The target was tRNA-specific adenosine deaminase.

Target sequence: MRQPQIIDRSRDQEFMRLALELAAQGAAMGEVPVGAVLVQHGQVIGRGFNCPISGSDPSAHAEMVAIRAAAQAASNYRLPGSTLYVTLEPCSMCAGLIVHSRINRVVYGALEPKAGVVQSQGQFFTQGFLNHRVIFEGGVLAEECGTILSEFFKARRAKA

Starting minibinder sequence: SRFLDAAARLAARARGPDDDDEDEDEAEAYEFAPLFQRLERDLDDGVDPDRLERVVDALERIADSPRARRIFGDGYLPFVARRLRALIARLRAR

Predicted structure:
């Protein structure tokens, strides 16, 4: 039987800032700057940044990389009691993985207008066909998370 | 307000020539989204609901344009409009 969990938001900005640092590393490599950290019991257990170009891997989104790292370290594909921090609203691929991994809570920064499925293009985590309920919140450091993306595309446009 | 300015710029661009500049489209989308998120979070004082409603009307009018759909997909501007209309109703009930 699952009891309601009291959500502790006191470190949300701290962990989102770590995710932003990872996003900046991706930008330095020419990747669209998205970063993610997975936290369990107050400790970061997985880290990732968006790297589909450098990895030749269309699934290498920040969330995917962070979740895979955590699952490998835990020797378990289920990561209960964990919170994923990601600088950008998850797409459908990553949202599906978040549910499958049994992650308890997702915190994102900026909305992803085109591909985001948590709020922008739908309400993925509330769908009745899911067998696991994910608590989700957006807007943590949203301006900084959006700015790193908008500045990335502006800089790329100026070089063209 | 920065949100109102950004929304007006989006509406004007949707009416202009479609130049298909993906980097400018992406930059603009990621500038707009956080402004909307801030407006929802912090909105209570000083926003004129009639002006906000005119902006929402403009966003709804462009939502189906080829340019707006390329930038935002099919769902985003309707989602924004729904949230802002709920907010307008709250402001008017005060």
């Amino acid at each position: 039987m699952r009891q309601p969990q009291i959500i502790d938001r006191s470190r949300d900005q701290e962990f989102m800032r770590l995710a932003l640092e990872l996003a900046a590393q991706g930008a330095a490599m020419g990747e669209v700057p998205v970063g993610a950290v997975l936290v369990q019991h107050g400790q970061v257990i997985g880290r990732g940044f968006n790297c589909p170009i450098s990895g030749s891997d269309p699934s290498a989104h920040a969330e995917m990389v962070a979740i895979r790292a955590a699952a490998q370290a835990a020797s378990n594909y289920r990561l209960p009691g964990s919170t994923l921090y990601v600088t950008l609203e998850p797409c459908s691929m990553c949202a599906g993985l978040i549910v499958h991994s049994r992650i308890n809570r997702v915190v994102y920064g900026a909305l992803e207008p085109k591909a985001g499925v948590v709020q922008s293009q739908g309400q993925f985590f509330t769908q009745g066909f899911l067998n696991h309920r994910v608590i989700f919140e957006g807007g943590v450091l949203a301006e900084e998370c959006g700015t790193i993306l908008s500045e990335f595309f502006k800089a790329r446009r100026a070089k063209a | 307000s920065r949100f109102l300015d950004a929304a007006a710029r989006l509406a004007a661009r949707a009416r202009g020539p479609d130049d298909d500049d993906e980097d400018e489209d992406e930059a603009e989308a990621y500038e707009f989204a956080p402004l909307f998120q801030r407006l929802e979070r912090d909105l209570d004082d000083g926003v004129d609901p009639d002006r906000l409603e005119r902006v929402v009307d403009a966003l709804e009018r462009i939502a189906d344009s080829p340019r707006a759909r390329r930038i935002f997909g099919d769902g985003y501007l309707p989602f924004v409009a729904r949230r802002l209309r709920a907010l307008i109703a709250r402001l008017r009930a005060r």

All structures here were computed models of the binder with its target, and all outcomes were predictions drawn from them, not measurements.

The first variant changed the binder from F to L at position 79, where the ring had rested against target Q119 and S120. It was predicted to perform far worse against the target than the starting design. No reliable bound arrangement emerged, suggesting that the smaller, branched leucine could not stand in for a flat aromatic face. F79 stayed.

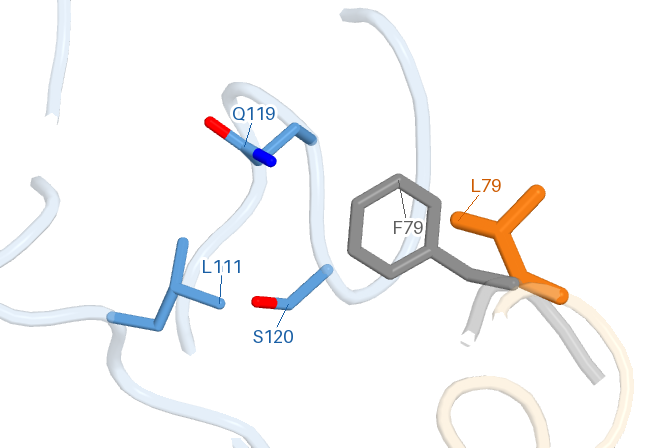
F to L at position 79, with the old side chain in gray, the new one in orange and target L111, Q119 and S120 in blue. Here and below, any dashes link polar atoms that lie close in one sampled model; the discussion ignores those that don't recur across predictions.

G to R at position 75 altered a binder loop residue whose backbone hydrogen-bonded to target Q121. Carrying it, the binder was expected to attach more firmly than the starting design. R75 kept that bond, added one to the backbone of Q121 and packed against the same residue. A long side chain probably reached surface that glycine could not. This became the best design so far.

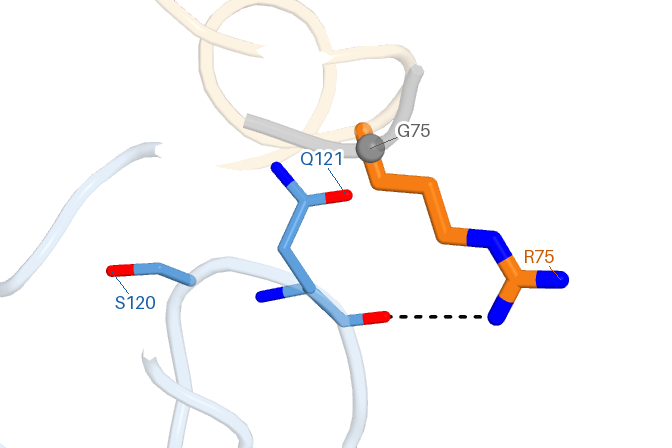
G to R at position 75, beside target S120 and Q121.

Y to F at position 76 removed the hydroxyl from a ring in binder helix 5 that lay against target L111, P113 and S120. Following this mutation, the target was predicted to be bound far worse than by the best design so far. The binder could not be placed with confidence, and Y76 stayed. The earlier contacts did not explain this, since none was a hydrogen bond from the hydroxyl.

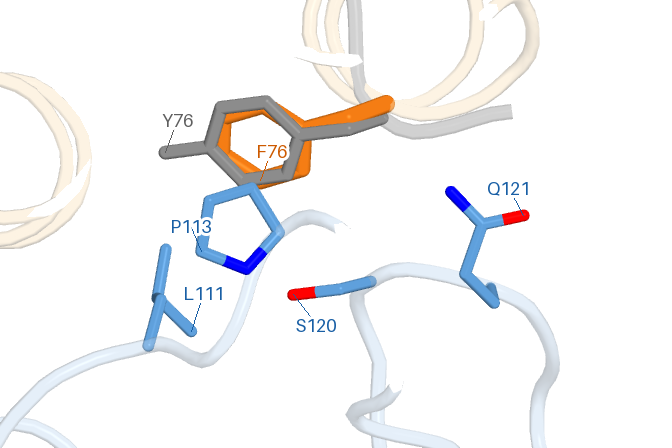
Y to F at position 76, with target L111, P113, S120 and Q121.

Y to F at position 30 fell in binder helix 2, where tyrosine contacted target L88, E112, L149, S150 and F153 and hydrogen-bonded to E112. In the model, this variant performed far worse than the best design so far. F30 preserved the packing but lost the hydrogen bond, and binder E26 now sat near the like-charged target E112. The hydroxyl probably mattered as a partner for that carboxylate.

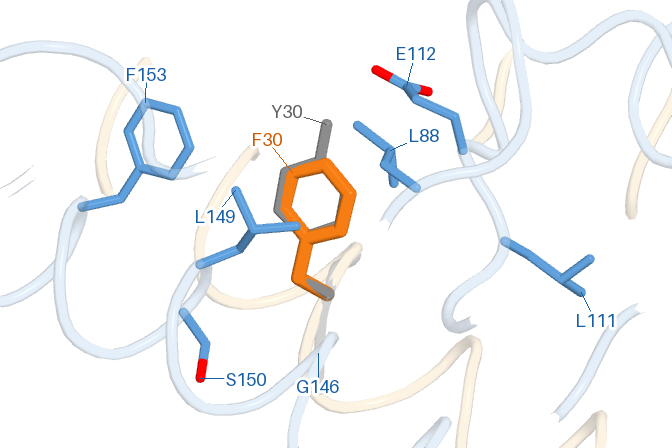
Y to F at position 30, among target L88, E112, L149, S150 and F153.

G to W at position 73 replaced a binder loop residue that only grazed target K114 and Q121. The computed outcome was a strongly destabilized complex relative to the best design so far. No dependable binding geometry was found. The loop may have lacked room for a side chain, or needed backbone angles that glycine adopts most easily.

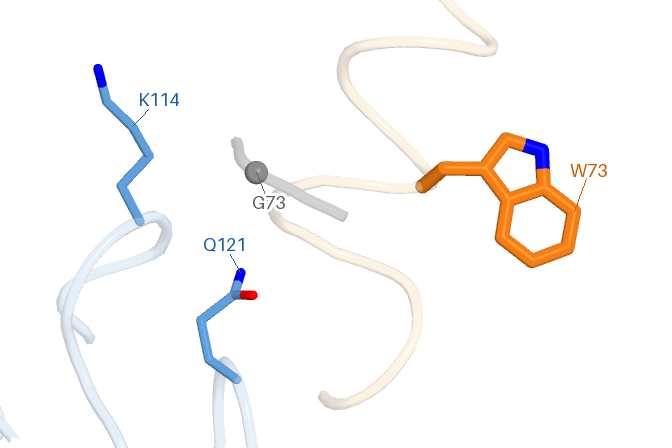
G to W at position 73, overlaid on the earlier design's pose near target K114 and Q121.

F to W at position 36 enlarged a ring in binder helix 2 that leaned on target L111. It was a predicted setback for binding compared with the best design so far. W36 still touched L111, but binder Q37 lost its hydrogen bonds to the backbone of target G109 and L111, along with its packing against A110. The bulkier indole seemed to have disturbed its neighbor.

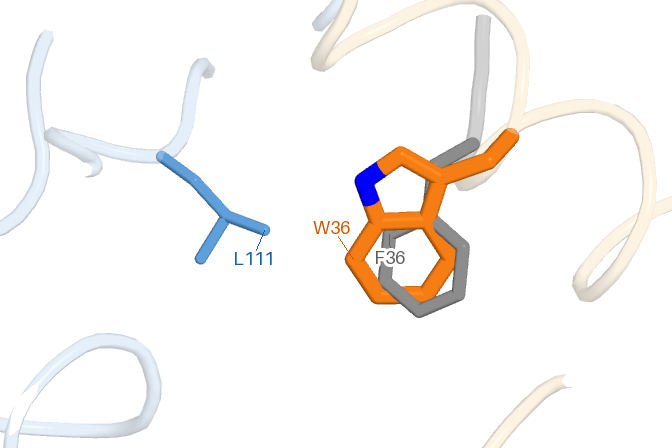
F to W at position 36, next to target L111.

Q to L at position 37 replaced that neighbor, which hydrogen-bonded to the backbone of target G109 and L111 and packed against A110, L111 and A142. The variant was predicted to fare far worse than the best design so far. Its placement on the target was uncertain. Leucine has no side-chain amide, so it probably left those target backbone groups without partners.

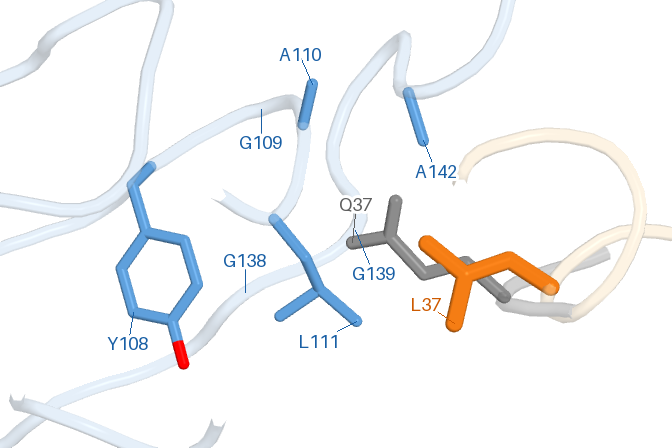
Q to L at position 37, with target residues including G109, A110, L111 and A142.

F to V at position 72 shrank a residue in binder helix 4 that touched target P113 and hydrogen-bonded through its backbone to Q121. With valine, the binder was expected to attach about as firmly as the best design so far. Both interactions survived, suggesting that a smaller hydrophobic group sufficed here. The mutation was not carried forward.

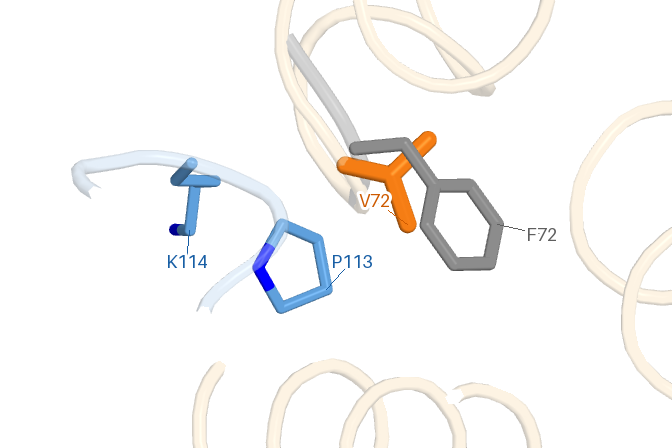
F to V at position 72, beside target P113 and K114.

Y to W at position 30 revisited the binder ring that sat among target L88, L149, S150 and F153 and hydrogen-bonded to E112. Afterward, the target was predicted to be held far less well than by the best design so far. W30 kept the packing and reached target P113, but the E112 hydrogen bond vanished and binder E31 lost contact with target S150. As with phenylalanine, packing apparently could not replace a well-placed hydroxyl.

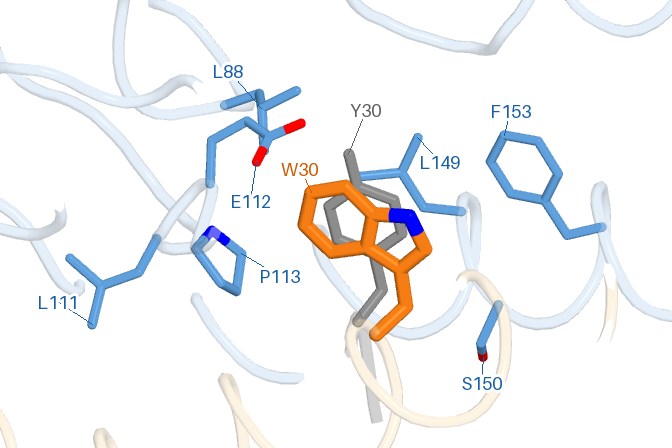
Y to W at position 30, among target L88, E112, P113, L149, S150 and F153.

Y to D at position 76 put an acid where the binder's ring had met target L111, P113 and S120. Its modeled performance was far below that of the best design so far. No convincing complex formed. A short, charged side chain was probably a poor match for the nonpolar leucine and proline.

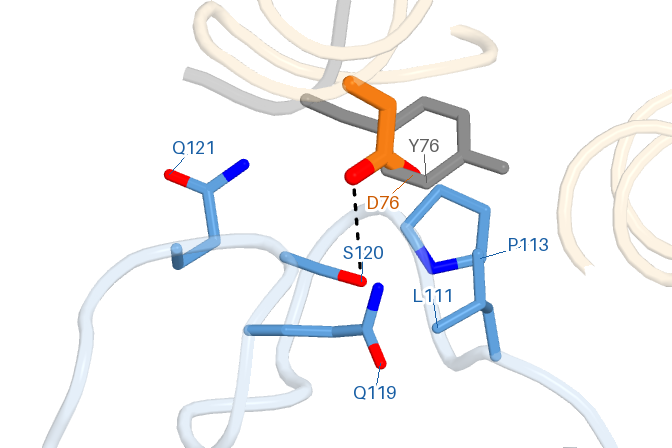
Y to D at position 76, facing target L111, P113, S120 and Q121.

F to I at position 79 exchanged the binder ring lying on target Q119 and S120 for a beta-branched side chain. The predicted result was a much less stable complex than with the best design so far. I79 only brushed those residues, and binder E31, F36 and Q37 lost their packing against target S150, L111 and A142, respectively. Together with the leucine result, this suggested that the ring helped seat the wider interface.

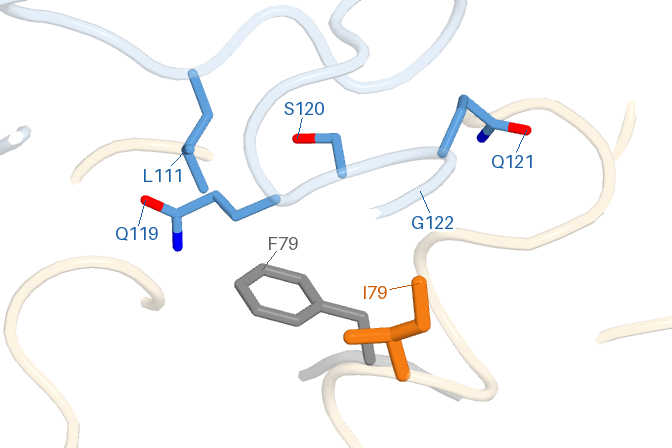
F to I at position 79, near target L111, Q119, S120 and Q121.

G to A at position 73 added just a methyl group to the binder loop where it skimmed target K114 and Q121. This was a large setback for predicted binding against the best design so far. The model gave no trustworthy placement. Since alanine and tryptophan both fared badly, the loop likely depended on glycine's backbone freedom or on a very tight fit.

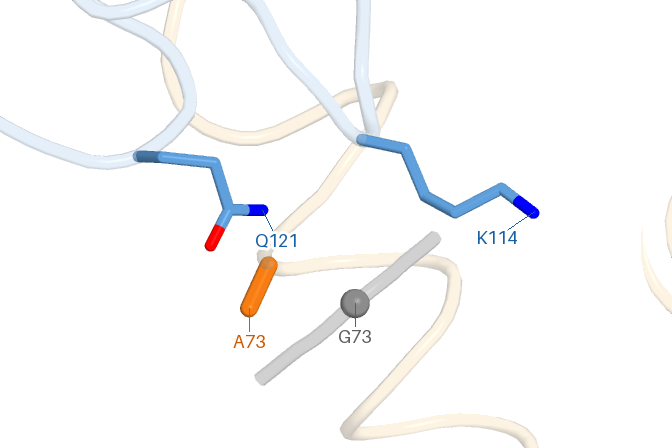
G to A at position 73, overlaid on the earlier design's pose beside target K114 and Q121.

A to I at position 27 enlarged a residue in binder helix 2 that touched target S150 and K154. Carrying it, the binder was expected to hold more firmly than the best design so far. I27 packed against target F153 and K154. Hydrophobic contact with the F153 ring probably outweighed nearby losses: binder D21 gave up its packing and salt bridge with target R157, and binder D23 its packing with target R156. I27 was carried forward alongside R75.

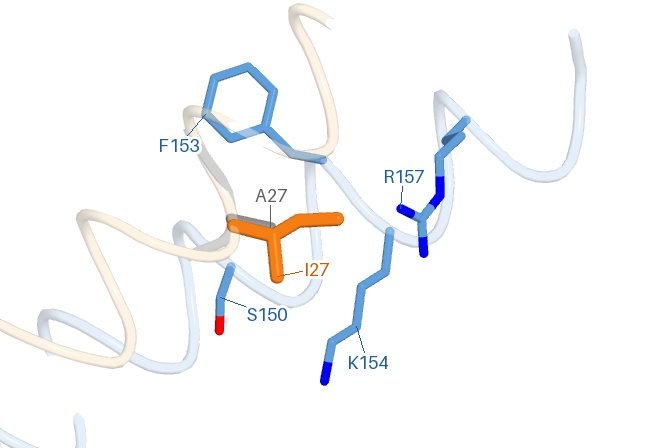
A to I at position 27, with target S150, F153, K154 and R157.

E to L at position 31 removed a binder acid that lay against target S150 and formed a salt bridge with K154. Following this mutation, the target was predicted to be bound worse than by the best design so far. L31 kept only the S150 contact. Binder D21 regained its salt bridge to target R157 and binder R41 hydrogen-bonded to the backbone of target G139, but these apparently did not offset the lost charge pair.

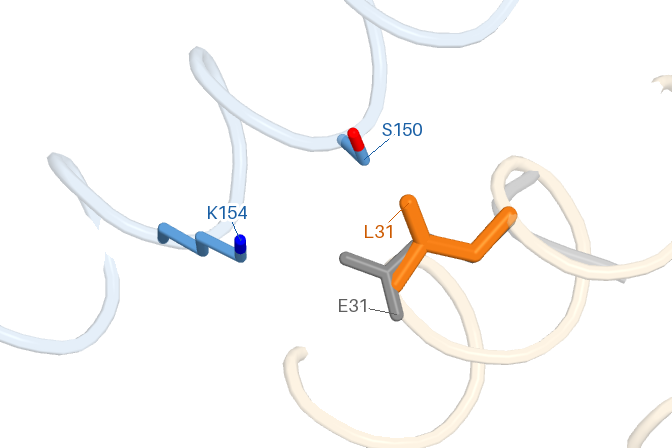
E to L at position 31, beside target S150 and K154.

R to L at position 83 changed a residue in binder helix 5 that had only marginal contact with target Q119. The variant was computed to perform far worse than the best design so far. Its bound position could not be established. So slight a contact did not explain the result, though arginine may have supported the binder's own structure.

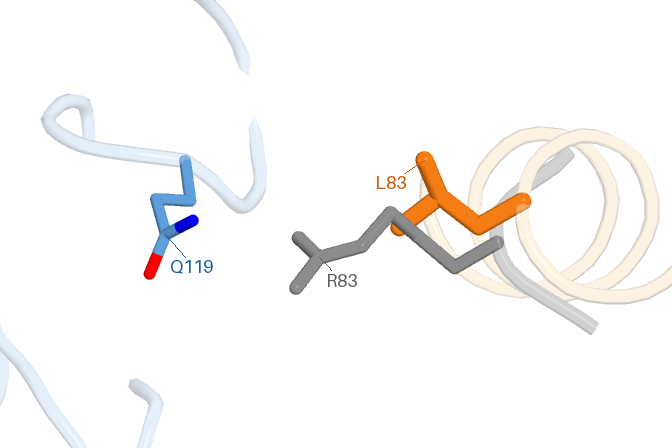
R to L at position 83, overlaid on the earlier design's pose near target Q119.

Y to A at position 76 cut away the binder ring that covered target L111, P113 and S120. The modeled outcome was a greatly destabilized complex compared with the best design so far. As with aspartate, no reliable arrangement appeared. A methyl group was presumably too small to cover this patch.

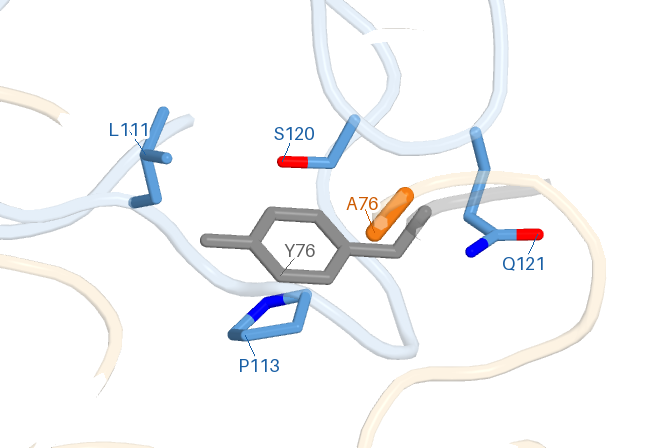
Y to A at position 76, with target L111, P113, S120 and Q121.

Y to F at position 76 was tried again, now with I27 present and the tyrosine still against target L111, P113 and S120. In this binder it was a predicted improvement for binding, and the variant became the best design so far. F76 kept the same packing, binder D21 recovered its salt bridge with target R157, and binder A33 lost contact with target P113. These shifts did not clearly explain the reversal. Only position 27 differed between the two attempts, so the effect may have depended on that background or reflected uncertainty in the predictions.

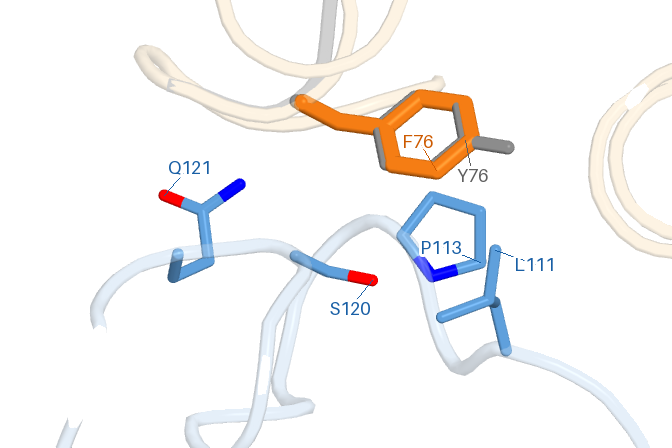
Y to F at position 76, beside target L111, P113, S120 and Q121.

D to E at position 23 lengthened an acid in binder helix 2 that formed a salt bridge with target R156, touched R157 and hydrogen-bonded to its backbone. This was predicted to be a roughly neutral change for binding relative to the best design so far. E23 packed against both arginines without either polar interaction, perhaps an even trade. D23 stayed.

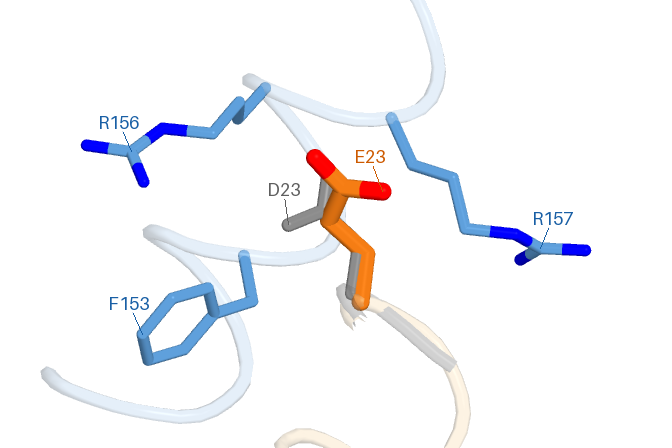
D to E at position 23, near target F153, R156 and R157.

The best design overall combined G to R at position 75, A to I at position 27 and Y to F at position 76. It was predicted to bind far better than the starting design, with a confidently modeled interface.

Final sequence: SRFLDAAARLAARARGPDDDDEDEDEIEAYEFAPLFQRLERDLDDGVDPDRLERVVDALERIADSPRARRIFGDRFLPFVARRLRALIARLRAR

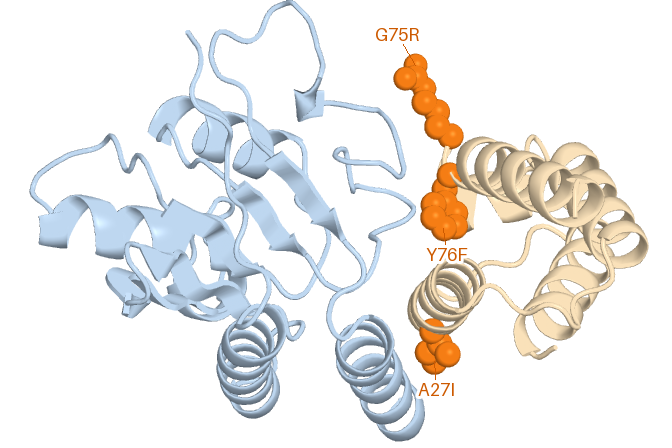
The whole final complex, with the target in pale blue, the binder in pale orange and side chains that differ from the start as orange spheres.

The predictions favored a binder that met this target with aromatic rings and precisely placed polar groups. In helix 2, that meant Y30 with its hydroxyl on target E112, Q37 bonding to the backbone of target G109 and L111, F36 on target L111, a hydrophobic I27 against target F153, and an acidic E31 opposite target K154. Further along, they favored glycine at binder position 73, R75 reaching target Q121, a ring at 76 over target L111 and P113, and F79 against target Q119. Phenylalanine was preferred to tyrosine at 76 only with I27 present.

Binder positions 72 and 23 tolerated valine and glutamate, respectively. The predictions disfavored other rings at 30, tryptophan at 36, side chains at 73, small or acidic residues at 76, branched aliphatic residues at 79, and leucine in place of the polar residues at 31, 37 and 83.